Designing a minibinder for a PTS EIIA type-2 domain

A binder at this site has to cover hydrophobic side chains on helices and loops while accommodating the charged groups and exposed backbone among them. The target is the PTS EIIA type-2 domain of the multiphosphoryl transfer protein from Haemophilus influenzae. All structures and binding outcomes here are predicted, not measured.

Target sequence: LELSESNIHLNANAIDKQQAIEMAVSALVQAGNVENGYLQGMLARELQTSTFLGNGIAIPHGTLDTRLMVKKTGVQVFQFPQGIEWGEGNIAYVVIGIAARSDEHLSLLRQLTHVLSDEDTAAKLAKITDVAEFCAILMGE

Starting design, a 79-residue helical minibinder: QTEAQKELKNLRKGYRFNSFILELLRFALVGRGEPAKGKIAEIDKARDEIDRYLGANLSPEETQRKLDDIFRRLEALLQ

Predicted starting complex, target first:
Amino acid sequence: LELSESNIHLNANAIDKQQAIEMAVSALVQAGNVENGYLQGMLARELQTSTFLGNGIAIPHGTLDTRLMVKKTGVQVFQFPQGIEWGEGNIAYVVIGIAARSDEHLSLLRQLTHVLSDEDTAAKLAKITDVAEFCAILMGE
Amino acid sequence: QTEAQKELKNLRKGYRFNSFILELLRFALVGRGEPAKGKIAEIDKARDEIDRYLGANLSPEETQRKLDDIFRRLEALLQ
């Protein structure tokens, strides 16, 4: 798993959660992480239980049934400065679409989520305008 | 008591993140044969244990120890 500036989309705009998920899947498809049908999986997974984590962050991902559509592990990160309603009064400012194929990337994904569990760090990510700075913070640099 | 409450809240956020990562790992393992079945069972057990310990009336220190033991076991299993 490699996170680079090409996987980070600052100052994005979406009208609701569904559009934000559509944008995340489109980026995952374009990067070669998933097949086109993964969108239905991500939407279905979100209906089961919210993927809102707190600190203004959501991590939508697919269902068990769509796991075979994952071609390679990857993430696509979207910053929505105006916020996206994620249900139950929760507002997401950073949406990370995740596709995982194997357990060999677990440690990298855990590091990413560890960084995002820090409230002050997450608040910075919602407002940063420099993609290199954004990427460096996510990588723990 | 405010510091202890803040620490427990941050601990829950960290393990909630890990619970979603474990779900993704579980999905990747399904259908990969007999060795993966044992890993899937241990992941499912760990997710239930995490929820139980986070919901228990334990001190933040004891909660941290219980959760750390779970992840230590999982990391050893997944190697």

Each step modifies the best design so far, and its changes carry forward only where stated. In each contact, the binder residue comes first and its target partners follow.

Step 1 makes F27Q in the binder's first helix. The starting design has no reliable pose, so the contacts of its Phe27 are unknown. If tested, the variant should come out ahead of the start, and it carries forward. Gln27 hydrogen-bonds to the Gly62 backbone and rests against Thr63 and Leu64, suggesting that an amide suits this target loop better than an aromatic ring.

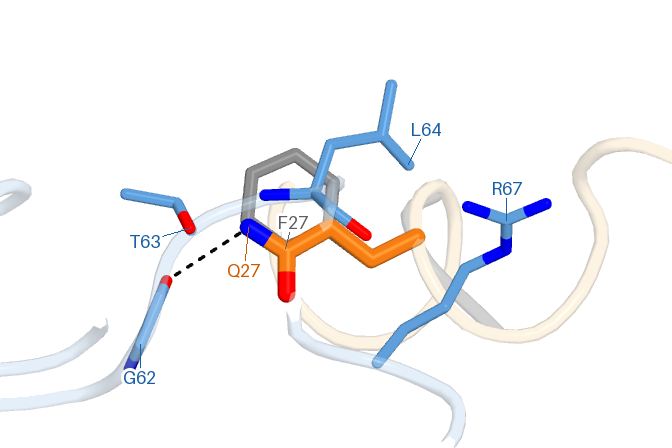
F27Q near target Gly62, Thr63 and Leu64, with the old side chain gray, the new one orange and target residues blue. Throughout, dashed lines are the polar contacts of just the one model drawn; the description keeps to bonds found in a majority of the models.

Step 2 is N10Y+F17H+E75I. Beforehand, Asn10 grazes Ser117 and Glu119, Phe17 lies against Leu53, Ile59, Ile98, Leu112 and Thr113, and Glu75 forms a salt bridge with Arg110. The predicted binding outlook is negative. No reliable pose emerges. Lost hydrophobic contact or charge pairing could be responsible.

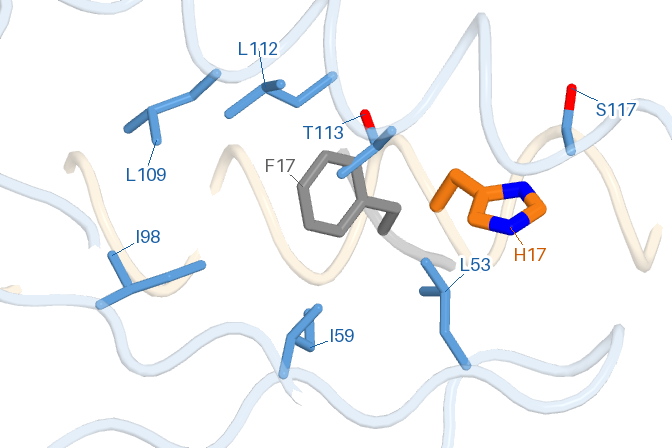
F17H among target Leu53, Ile59, Ile98 and Thr113.

Step 3 is G14L+Y15W+I21Y. Gly14 skims Thr113 and Ser117, Tyr15 has no regular partner, and Ile21 meets Leu109. The computed verdict is inconsequential. Tyr21 spans Leu106, Leu109 and Arg110, but the pose moves and Phe17 leaves Ile59 and Leu112, so gains and losses may cancel.

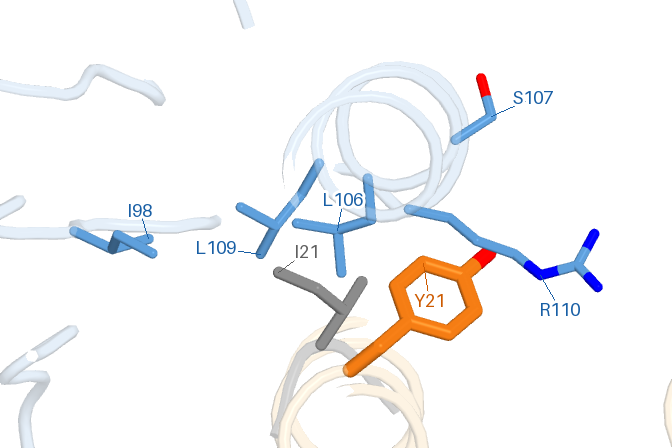
I21Y beside target Leu106, Leu109 and Arg110.

Step 4, Q27M+A28Q, replaces the amide bonded to target Gly62 and an alanine touching target Arg101 and Ser102. It is expected to come out level with the best design so far. Its placement is uncertain, so contacts cannot explain the tie.

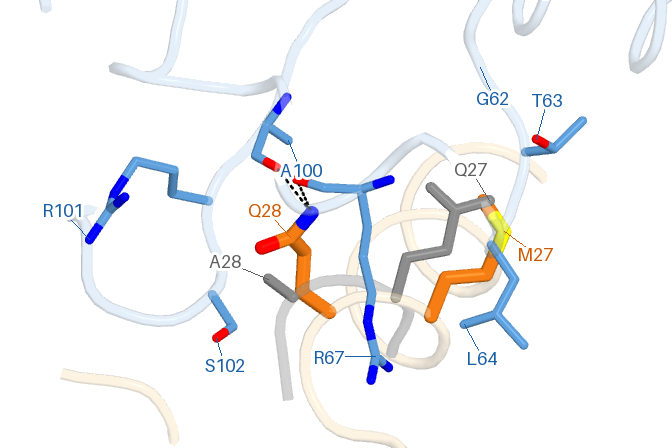
Q27M+A28Q near target Gly62, Leu64, Arg101 and Ser102.

Step 5 is K6N+I21L+Q27F. Lys6 brushes Glu119, Ile21 meets Leu109, and Gln27 bonds to Gly62. The modelled outlook is negative, and the pose becomes unreliable. Restoring the binder's Phe27 is a plausible cause, given step 1, though it is not isolated here.

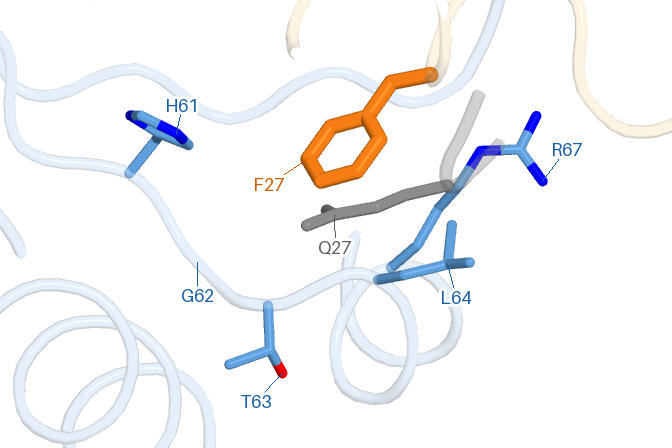
Q27F beside target Gly62, Thr63 and Leu64.

Step 6, R16Y, replaces a first-helix arginine lying against target Leu53. The predicted verdict is detrimental. No dependable pose shows why, but a rigid ring may fit less well than arginine's long, flexible chain.

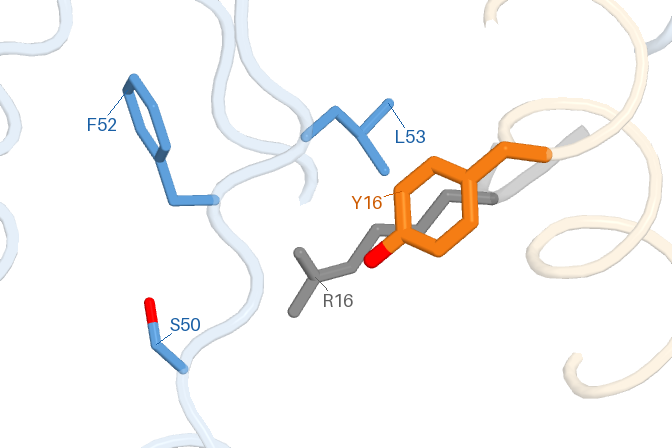
R16Y near target Ser50, Phe52 and Leu53.

Step 7 is N10K+V30L+K39Y. Asn10 grazes Ser117 and Glu119, loop residue Val30 contacts Leu64 and Arg67, and second-helix Lys39 pairs with Asp103. The variant is expected to fall behind. It cannot be placed reliably, leaving the removed salt bridge as only one possible cause.

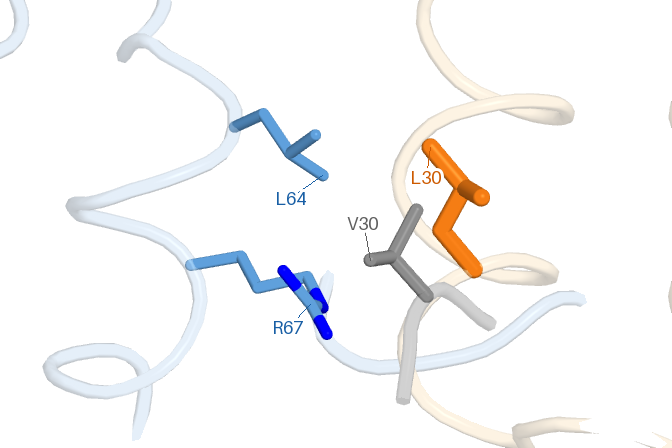
V30L beside target Leu64 and Arg67.

Step 8 makes F71D+L78M in the third helix, where Phe71 leans on Arg110 and Leu78 on Asp103. The predicted binding outlook is strongly positive, and both changes carry forward. In a shifted pose, Asp71 forms a salt bridge and a backbone hydrogen bond with Arg110, while Met78 lies along Leu106, Ser107 and Arg110. Charge pairing and flexible packing plausibly suit this target helix, though the step does not separate them.

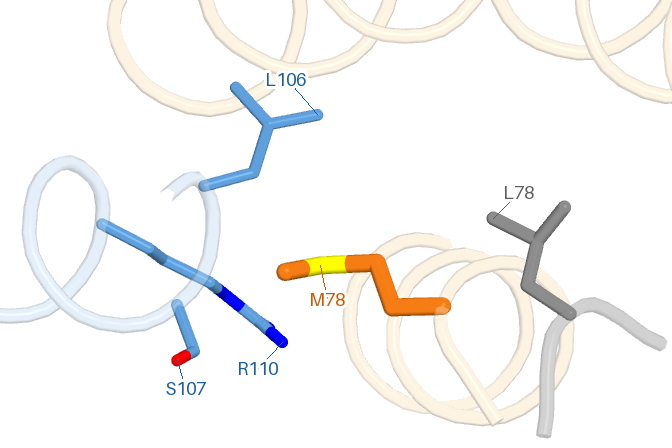
L78M near target Leu106, Ser107 and Arg110, with the old binder superimposed on the new pose.

Step 9 is L8Y+F20V+V30A. Leu8 has no lasting partner, Phe20 covers Ile59, His61, Ile98 and Thr113, and Val30 contacts Leu64 and Arg67. The computed verdict is detrimental. Val20 reaches only Ile59, and Ala30 keeps its backbone bond to Arg67 but loses Leu64. Thinner packing may be the cost in this background.

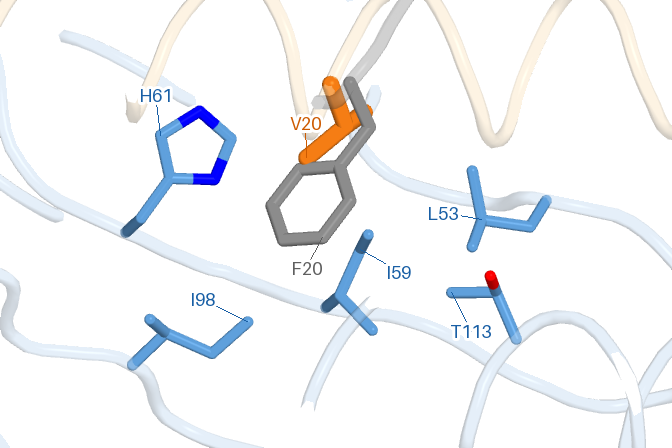
F20V among target Ile59, His61, Ile98 and Thr113.

Step 10 is L74Q+M78L. Leu74 touches Arg110, and Met78 spans Leu106, Ser107 and Arg110. The variant is predicted to finish level with the best design so far. Gln74 hydrogen-bonds to Arg110, and Leu78 retains Leu106 and Arg110, hinting that methionine is not essential.

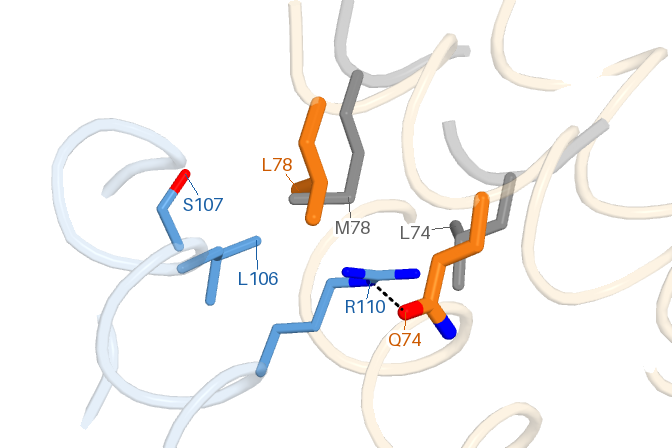
L74Q+M78L beside target Leu106, Ser107 and Arg110.

Step 11 makes K13V+F17A+F20V along the first helix. Lys13 hydrogen-bonds to Asn55, Phe17 touches Leu53, Thr113, Leu116 and Ser117, and Phe20 covers the patch around Ile59. The modelled outlook is strongly positive, and all three changes carry forward. Val13 fits against Leu53, Gly54, Asn55 and Ser117, Ala17 against Leu53 and Thr113, and Val20 against Ile59 and His61. New salt bridges join Lys6 to Asp120 and Lys9 to Glu119, and Asn10 hydrogen-bonds to Asn55. Shrinking the three side chains together may let the helix seat more closely. F20V also appears in step 9, so its effect may depend on its neighbours.

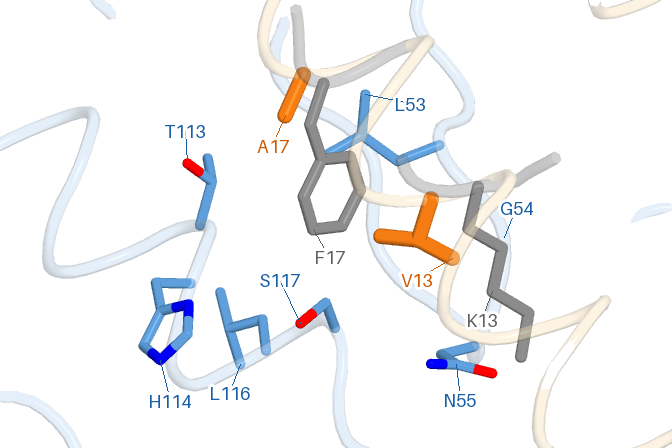
K13V+F17A near target Leu53, Asn55, Thr113 and Ser117.

Step 12 is K6N+R16V+V30W. Lys6 pairs with Asp120, Arg16 bonds to the Leu53 backbone, and Val30 contacts Leu64 and Arg67. The predicted verdict is detrimental. Val16 still touches Leu53, and Trp30 lies on Leu64 and Arg67, but all three positions lose their polar bonds, and Asn10 releases Asn55. Packing alone probably cannot compensate.

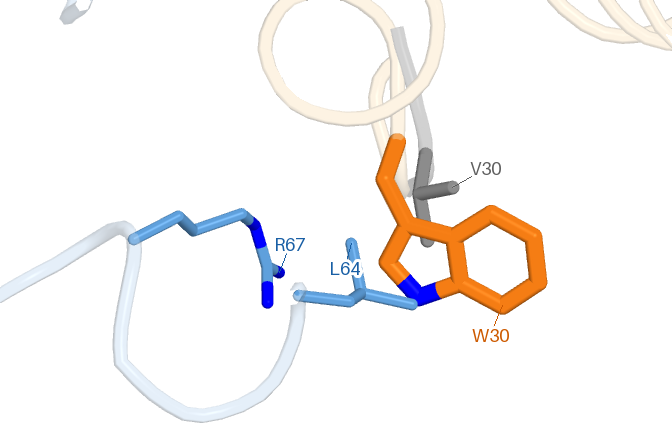
V30W beside target Leu64 and Arg67.

Step 13 is V20W+E23H+L74E. Val20 touches Ile59 and His61, Glu23 pairs with Arg45 and hydrogen-bonds to His61, and Leu74 meets Arg110. The variant is expected to come out far behind. Trp20 covers more surface and Glu74 pairs with Arg110, yet His23 holds no partner and Asn10 loses Asn55, Ser117 and Asp118. The missing carboxylate at position 23, bulk displacing the helix, or both could account for this.

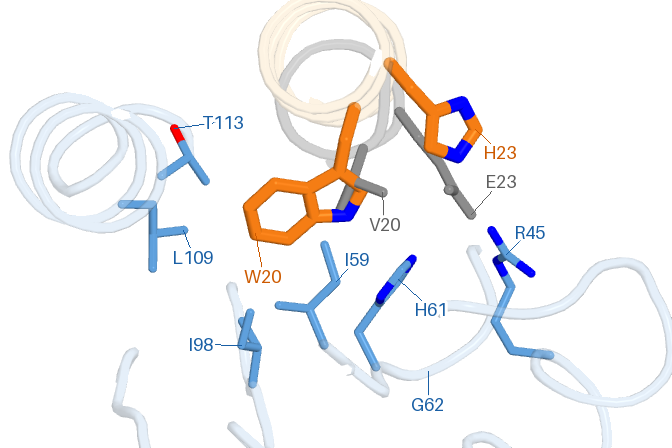
V20W+E23H near target Arg45, Ile59, His61 and Ile98.

Step 14, I21Q, replaces an isoleucine nestled against target Leu106, Leu109 and Arg110. The computed outlook is slightly negative. Gln21 bonds to the Leu106 backbone, but the binder's Leu24 and Leu25 both lose that target leucine. The new bond may not quite repay burying an amide.

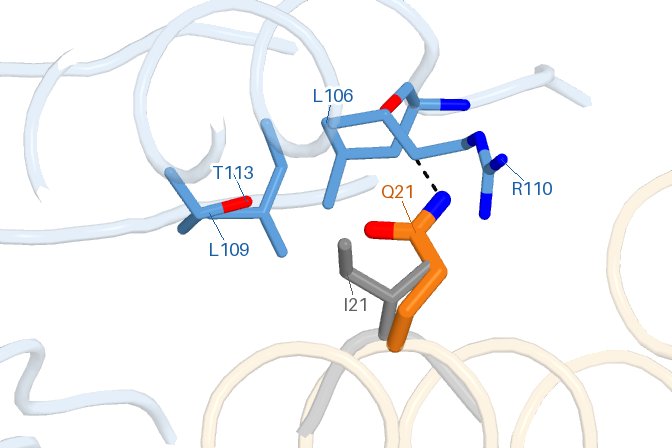
I21Q among target Leu106, Leu109 and Arg110.

Step 15, I21A+L74M, alters the same isoleucine and the leucine on target Arg110. The modelled verdict is inconsequential. Ala21 keeps Leu109 and gains a backbone bond to His105, while Met74 only grazes Leu106 and Arg110. Leu24 trades Leu106 for Ile98 and His105, which may offset the lost packing.

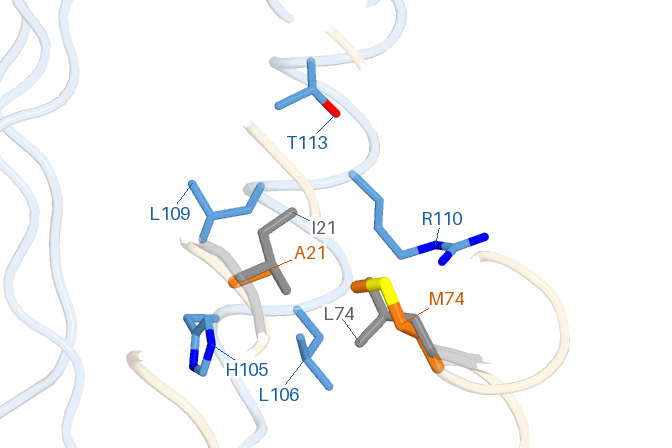
I21A+L74M near target His105, Leu106, Leu109 and Arg110.

Step 16, K6R, replaces the lysine paired with target Asp120. It is predicted to come out level. Arg6 merely brushes Glu119 and Asp120, suggesting that this peripheral salt bridge adds little by itself.

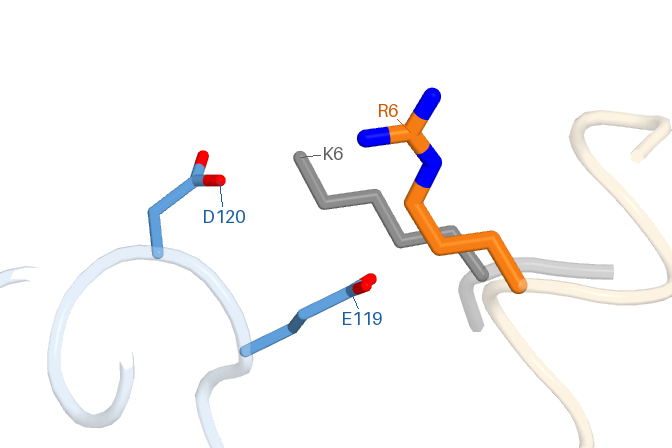
K6R beside target Glu119 and Asp120.

Step 17 is L24I+A28I+R32Q. Leu24 touches His61, Ala100 and Leu106, Ala28 meets Ser102, and loop residue Arg32 has no consistent partner. The predicted binding outlook is neutral. Ile24 settles on His61 and Ile98, while Ile28 covers Ala100 through Ser102 and Leu106, apparently redistributing the packing without improving it.

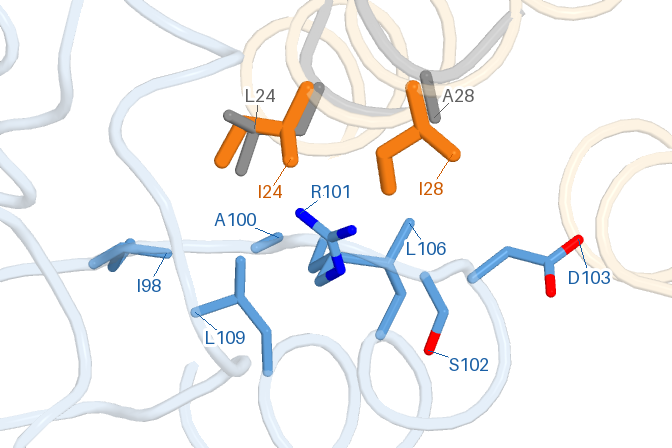
L24I+A28I near target Ile98, Ala100, Ser102 and Leu106.

The best design overall comes from step 11. It carries K13V+F17A+F20V+F27Q+F71D+L78M and is predicted to bind far better than the start.

Final sequence: QTEAQKELKNLRVGYRANSVILELLRQALVGRGEPAKGKIAEIDKARDEIDRYLGANLSPEETQRKLDDIDRRLEALMQ

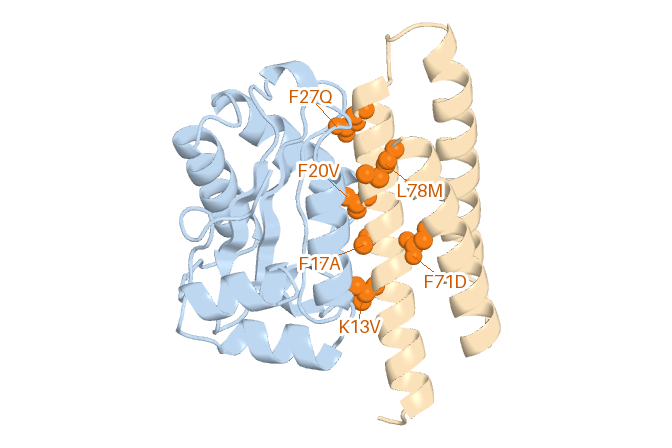
The final complex, with the target pale blue, the binder pale orange and side chains differing from the start as orange spheres.

The predictions favor a binder whose first helix carries most of the interface, with compact nonpolar residues together at 13, 17 and 20 facing target Leu53, Ile59 and Thr113. Aliphatic residues at 21, 24 and 25 cover the area around target Leu106, with some latitude in shape. Polar contacts frame this strip: Asn10 to Asn55, Arg16 to the Leu53 backbone, Glu23 to Arg45 and His61, and Gln27 to the Gly62 backbone. At its ends, binder lysines 6 and 9 face acidic target residues, and Val30 rests on Leu64. On the third helix, the favored arrangement is an acid at 71 paired with target Arg110, supported by more tolerant positions at 74 and 78.

The predictions argue against aromatic rings at binder positions 16 and 27 and, mildly, glutamine at 21. They also disfavor combinations that strip the polar contacts or pair a large ring at 20 with loss of the acid at 23, even when the new side chains touch more of the target.